The target is a phage tail assembly chaperone from Comamonas.

Target sequence: MALKLVFSNTVGIRIKGSINDPAGKPQAFDFGLTCKRLTQAEVGDVMREQDRPAIDFLEEVVQGWSDVKGEDGQPVAFSLEGLRTMCSIPGMALLATRAYLAEVGAKEKN

Starting binder sequence: SEEKLDEIQERIEELQEKWYKEKGVAVNVFFSEEESVKILDIAIISLETGEEYEILVGIKKDGSLEIDLPGIDFEELDENVREVLEELLEILSN

All structures and effects described here come from computer prediction, and none has been measured in a laboratory.

## Step 1: Phe30 to Trp

Phe30, on the binder's first strand, nestles among the target's Phe29, Pro90, Gly91, Met92 and Leu95. Mutating it to Trp is predicted to be very damaging. The binder shifts, and Trp30 lies against target Leu95 and Arg98, which suggests that the larger ring does not fit the original hollow. The starting design remains the parent, the best design so far.

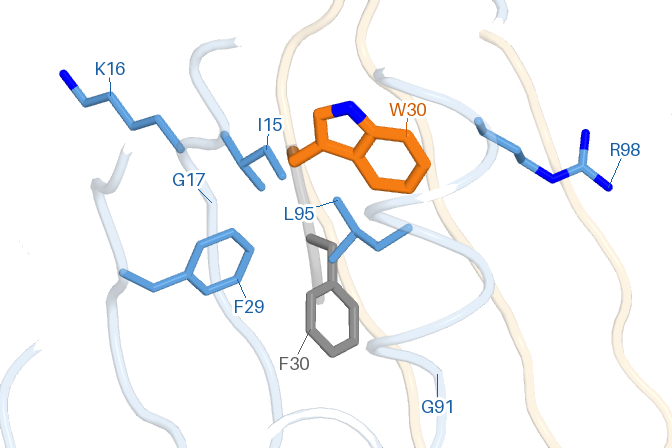
Phe30 to Trp, with the old side chain in gray, the new one in orange, and target residues including Phe29, Leu95 and Arg98 in blue. Only one of the repeated predictions is pictured each time, with dashes for its possible hydrogen bonds; the text follows the consensus of the predictions, so the two can differ.

## Step 2: Glu17 to Trp, Ala26 to Asn, Asn28 to Glu

Glu17, in the binder's first helix, forms a salt bridge with target Lys25. On the first strand, Ala26 grazes target Asn20, while Asn28 touches target Ile19 and hydrogen bonds to the Pro90 backbone. Predicted binding is greatly reduced, and the variant has no reliable placement. Glu cannot donate a hydrogen bond as Asn does, but any of these mutations could be responsible.

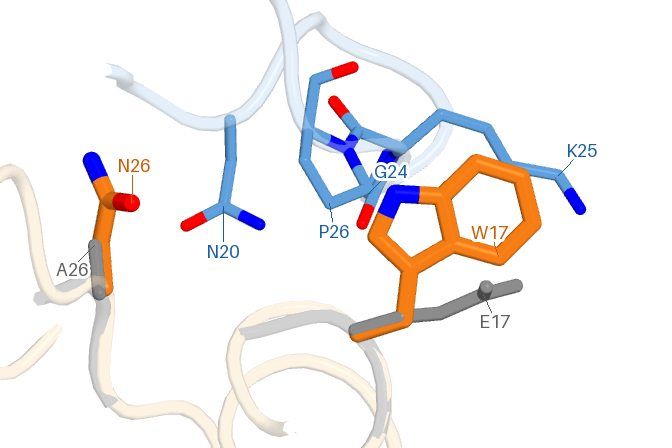
Glu17 to Trp and Ala26 to Asn, overlaid on the parent's pose near target Asn20 and Lys25.

## Step 3: Phe30 to Asn, Glu52 to Val, Leu56 to Asp

Binder Phe30 fills its hydrophobic hollow, while Glu52 and Leu56, on the third strand, rest on target Pro90 and Arg98 respectively. This variant is expected to be a much weaker binder, and its position on the target is uncertain. Losing the aromatic ring is a plausible cause, though that change is not tested alone.

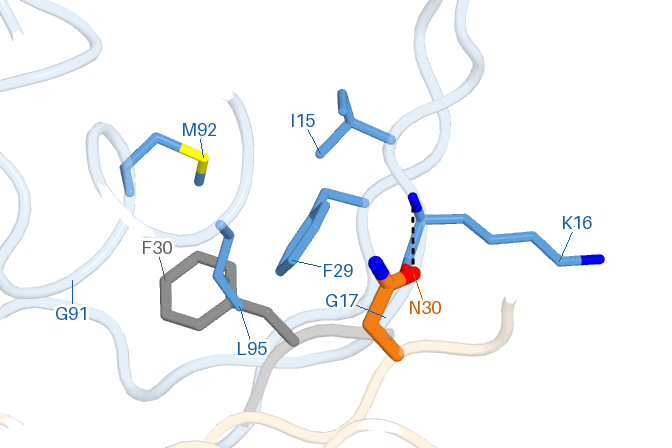
Phe30 to Asn among target Phe29, Gly91, Met92 and Leu95.

## Step 4: Asp41 to Lys

Asp41, on the binder's second strand, touches target Leu95 and forms a salt bridge with Arg98. Reversing its charge is predicted to be damaging. Lys41 finds no lasting partner, probably because the positive Arg98 repels it. Elsewhere, binder Glu17 loses its salt bridge and Ser32 its hydrogen bond to the target.

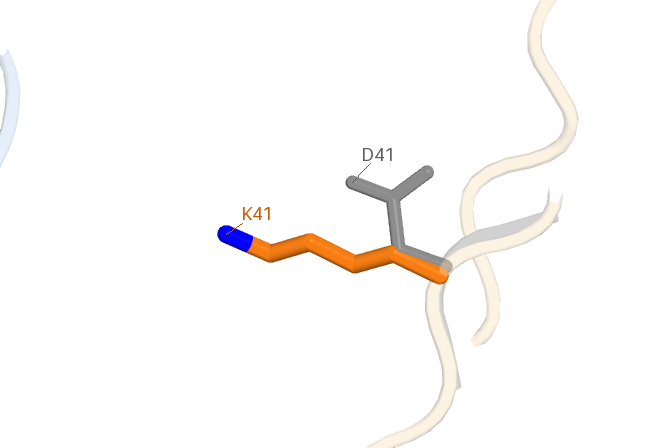
Asp41 to Lys, with the parent overlaid on the new pose and no target residue near enough to draw.

## Step 5: Glu17 to Lys

In the parent, Glu17 of the first helix lies against target Lys25 and pairs with its charge. With Lys in its place, predicted binding is greatly improved. Lys17 only brushes target Asn20, Gly24 and Pro26, but binder Glu13 gains a hydrogen bond to target Ser18, and binder Tyr20 gains one to the Pro22 backbone. Binder Lys21 also no longer sits close to the like charge of Lys25.

The helix may settle more comfortably, although the contacts of Lys17 itself do not explain so large a gain. A modelled salt bridge is evidently not always worth keeping. This variant becomes the parent.

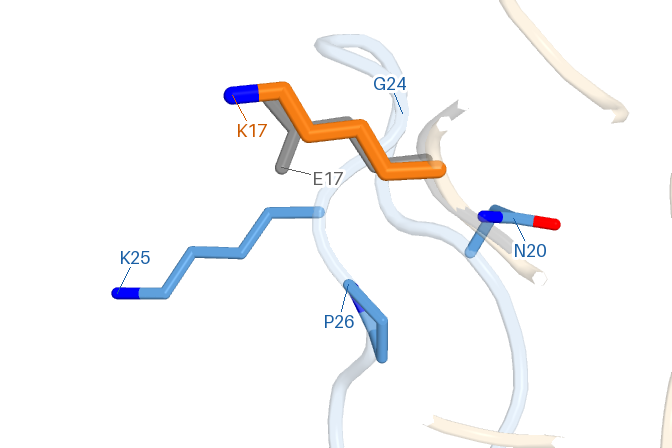
Glu17 to Lys beside target Asn20, Gly24, Lys25 and Pro26.

## Step 6: Ser32 to Ala

Ser32, on the binder's first strand, hydrogen bonds to the backbone of target Arg14. Ala is predicted to be tolerated. Its methyl group meets target Leu95, so a small hydrophobic contact may offset the lost bond. The parent keeps Ser32.

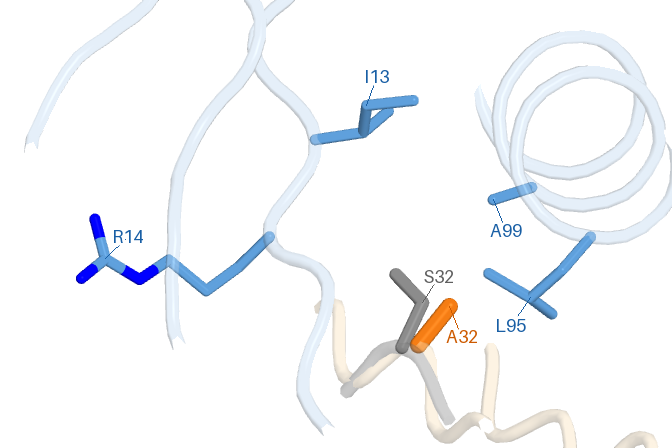
Ser32 to Ala near target Arg14 and Leu95.

## Step 7: Ser32 to Glu, Glu34 to Trp, Ile45 to Ala

Binder Ser32 and the loop residue Glu34 both hydrogen bond to the target's Arg14 backbone, and Ile45, on the second strand, leans on target Pro90. Together, these mutations are predicted to be highly damaging. Glu32 touches target Leu95 and forms a salt bridge with Arg98, Trp34 hardly reaches Arg98, and Ala45 still meets Pro90. However, binder Phe30 loses contact with target Ile89 and Pro90, and Tyr20 loses its bond to Pro22. These disturbances may outweigh the new charge pairing.

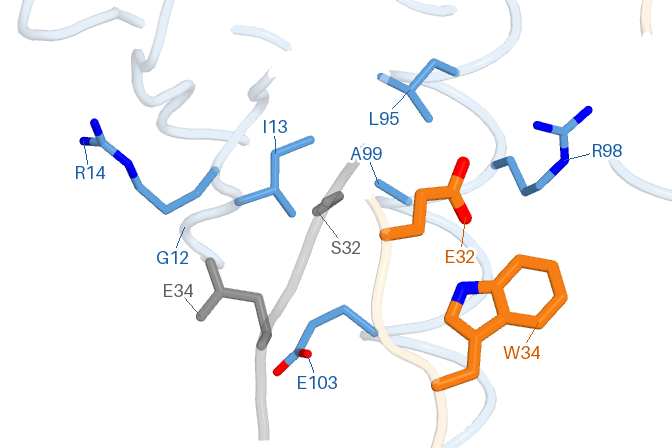
Ser32 to Glu and Glu34 to Trp, with target Arg14, Leu95, Arg98 and Glu103.

## Step 8: Phe31 to Ile

Phe31, on the binder's first strand, pairs backbone to backbone with target Lys16 and also lies against it. The Ile variant is expected to be a far weaker binder than the parent. It cannot be placed with confidence, so there are no contacts to explain the drop.

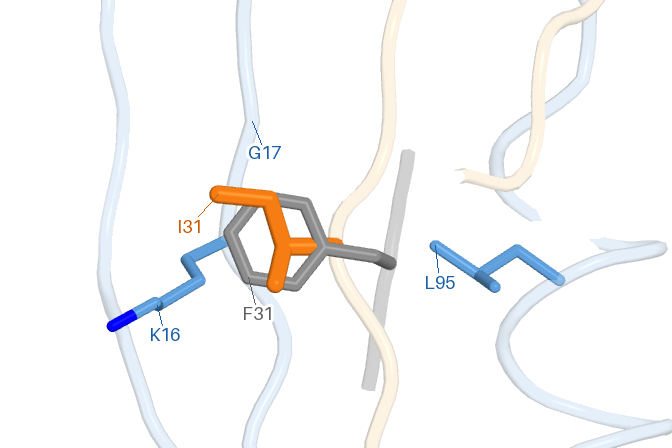
Phe31 to Ile near target Lys16, Gly17 and Leu95.

## Step 9: Gln9 to Phe

Gln9, in the binder's first helix, has no consistent contact with the target. Phe here is predicted to be advantageous. The ring covers target Lys16, Gly17 and Ser18, and binder Gln16 now presses on Ser18, although Glu13 loses its hydrogen bond there. Because glycine has no side chain, Gly17 probably leaves an open patch of strand that suits a flat ring. Phe9 joins Lys17 in the parent.

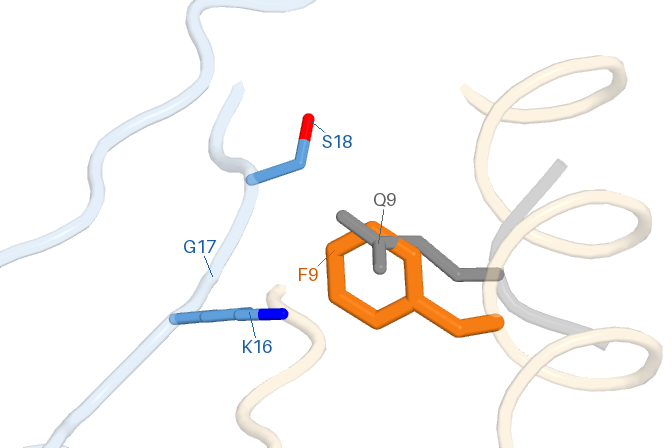
Gln9 to Phe beside target Lys16, Gly17 and Ser18.

## Step 10: Asp41 to His

Binder Asp41 now rests against target Leu95 and Arg98, with its salt bridge to the arginine intact. Predicted binding is reduced on changing it to His. The ring touches target Gly91, Leu94 and Leu95 and hydrogen bonds to Arg98, yet this apparently does not make up for the lost charge. Like step 4, the result suggests that a small acid suits this spot.

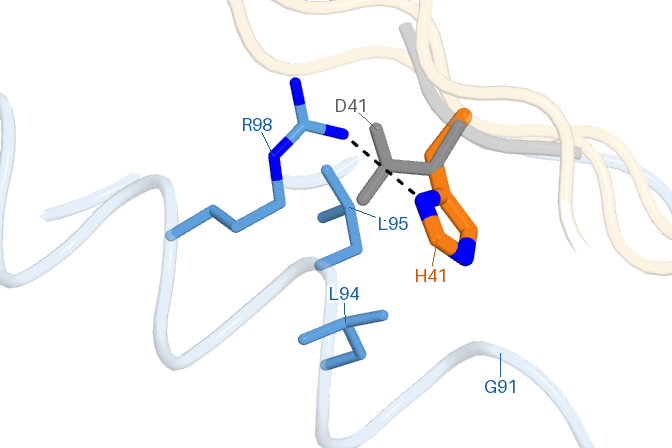
Asp41 to His among target Gly91, Leu94, Leu95 and Arg98.

## Step 11: Phe9 to Met, Phe31 to Ile, Asp41 to His

In the parent, Phe9 covers target Lys16 through Ser18, Phe31 lies along Lys16, and Asp41 pairs with Arg98. The combination is predicted to be severely damaging. Met9 reaches only Gly17, Ile31 keeps only the backbone bond, and His41 touches Leu95 and Arg98 without a salt bridge. His41 is already unfavorable alone, and thinner packing along the target strand may add to the cost.

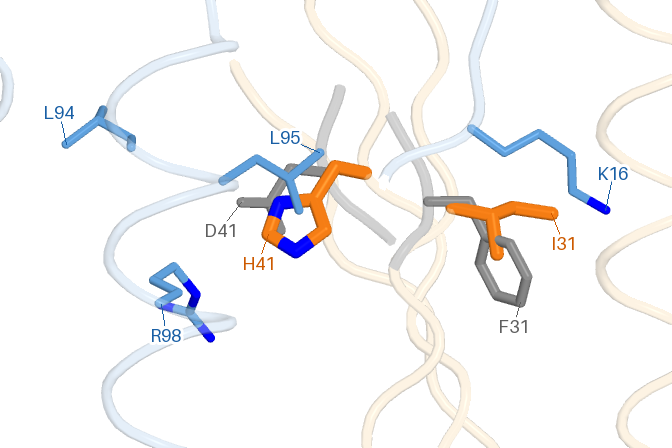
Asp41 to His and Phe31 to Ile, with target Lys16, Leu95 and Arg98.

## Step 12: Glu13 to Asp, Phe30 to Leu, Asp41 to Pro

Glu13, in the binder's first helix, touches target Ser18, while Phe30 occupies the hollow and Asp41 pairs with target Arg98. Predicted binding falls sharply, and no dependable arrangement of the complex emerges. Leu may underfill the hollow, and Pro both removes a charge and tends to disrupt strands, but their effects cannot be separated here.

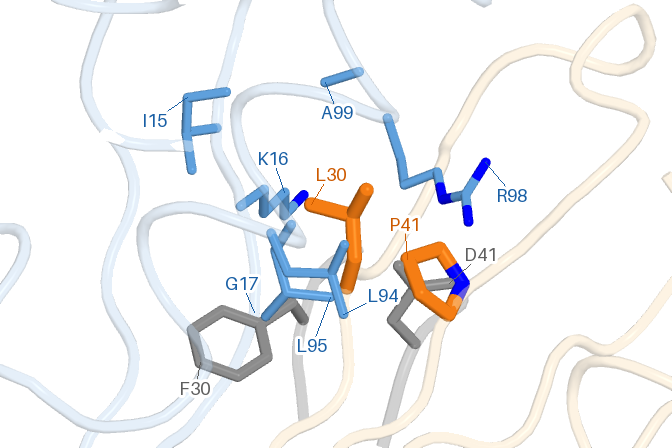
Phe30 to Leu and Asp41 to Pro near target Ile15, Leu95 and Arg98.

## Step 13: Asp41 to Trp, Ala43 to Thr, Ile45 to Ser

These mutations run along the binder's second strand, where Asp41 meets target Leu95 and Arg98, and Ala43 and Ile45 rest on Pro90. The result is expected to be a much weaker binder. Trp41 spreads over target Leu95, Arg98 and Ala99, but Thr43 and Ser45 only skim Pro90, and binder Phe30 loses its hold on Ile89 and Pro90. The missing charge and the more polar surface facing the proline may both contribute.

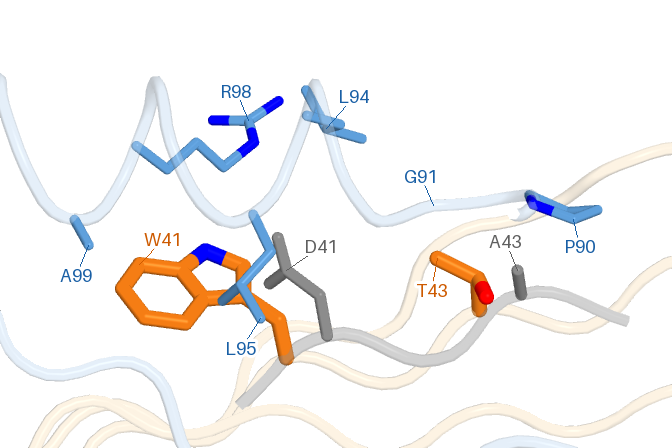
Asp41 to Trp and Ala43 to Thr, with target Pro90, Leu95, Arg98 and Ala99.

## Step 14: Phe31 to Ile, Ser32 to Ala, Glu34 to Thr

Binder Phe31 pairs with target Lys16. Ser32 and Glu34 hydrogen bond to the target's Arg14 backbone and touch its Leu95 and Glu103 respectively. Predicted binding is improved, and all three mutations pass into the parent.

Ile31 keeps both the backbone bond and the packing with Lys16, and Ala32 sits on Leu95. Thr34 tucks against target Ile13, Ala99 and Glu103, hydrogen bonding to the last. Farther away, binder Asp6 gains a salt bridge with target Lys16.

Replacing an acid beside Glu103 with a hydrogen bond donor is a plausible benefit, but Thr34 is never tested alone. Ile31 is very unfavorable by itself in step 8, so its effect seems to depend on the surrounding sequence.

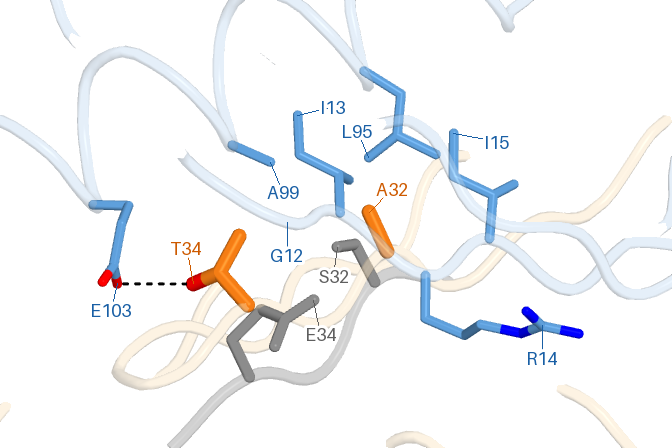
Glu34 to Thr and Ser32 to Ala among target Ile13, Arg14, Leu95, Ala99 and Glu103.

## Step 15: Val37 to Asn

Val37, in the loop after the binder's first strand, contacts target Ala102 and Glu103. Predicted binding is essentially unchanged with Asn. It still touches Ala102 and now hydrogen bonds to Glu103, perhaps an even trade of packing for a polar contact. The parent retains Val37.

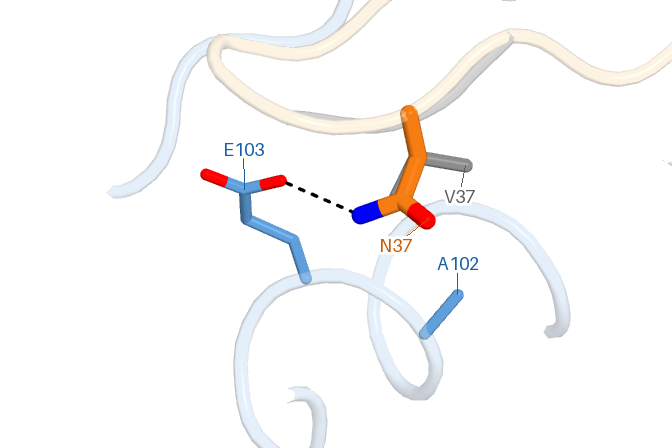
Val37 to Asn beside target Ala102 and Glu103.

## Step 16: Glu35 to Leu

Glu35, in the same binder loop, forms a salt bridge with target Lys107 but also lies near the negative Glu103. The mutation is predicted to be tolerated, with no clear gain, and is not kept. Leu35 makes only glancing contact with Glu103, so the loss of attraction and the relief of repulsion may cancel.

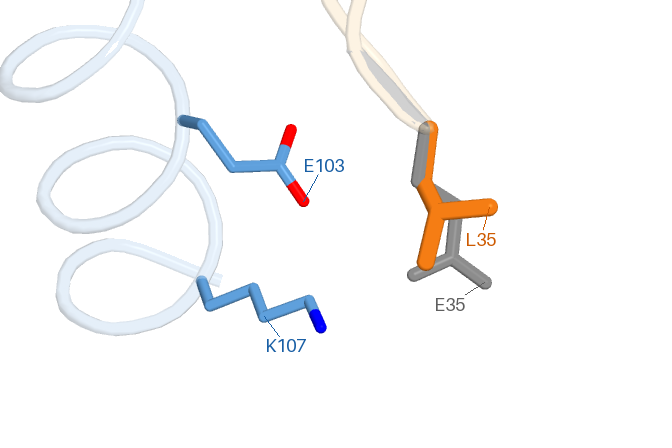
Glu35 to Leu near target Glu103 and Lys107.

## What this target wants from a binder

The best design overall comes from step 14 and is expected to be a much stronger binder than the start. It carries Gln9 to Phe, Glu17 to Lys, Phe31 to Ile, Ser32 to Ala and Glu34 to Thr.

Final binder sequence: SEEKLDEIFERIEELQKKWYKEKGVAVNVFIAETESVKILDIAIISLETGEEYEILVGIKKDGSLEIDLPGIDFEELDENVREVLEELLEILSN

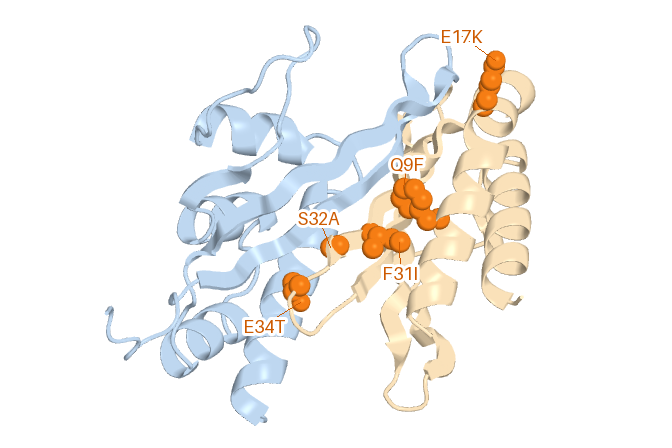
The final complex, with the target in pale blue, the binder in pale orange and the side chains that differ from the start as orange spheres.

The predictions favor a binder whose first strand pairs with the target's, through backbone bonds from positions 29, 31 and 33 to target Ser18, Lys16 and Arg14. From that strand, Phe30 fills the hollow by target Phe29, Met92 and Leu95. On the second strand, the preferred designs keep a small acid at 41 and nonpolar residues at 43 and 45 against target Pro90. In the final model, however, the salt bridge to target Arg98 comes from binder Asp68 rather than Asp41.

On the binder's first helix, the predictions favor an aromatic ring at 9 over target Gly17, and Lys rather than Glu at 17. Thr34, facing target Glu103, is favored as a set with Ile31 and Ala32, while loop positions 35 and 37 accept the alternatives tried.

The predictions argue against Trp at 30, Lys or His at 41, and Ile at 31 on its own. Combinations that shrink Phe30 or put polar residues at 43 and 45 also fare poorly, and new contacts elsewhere do not reliably make up for those given up.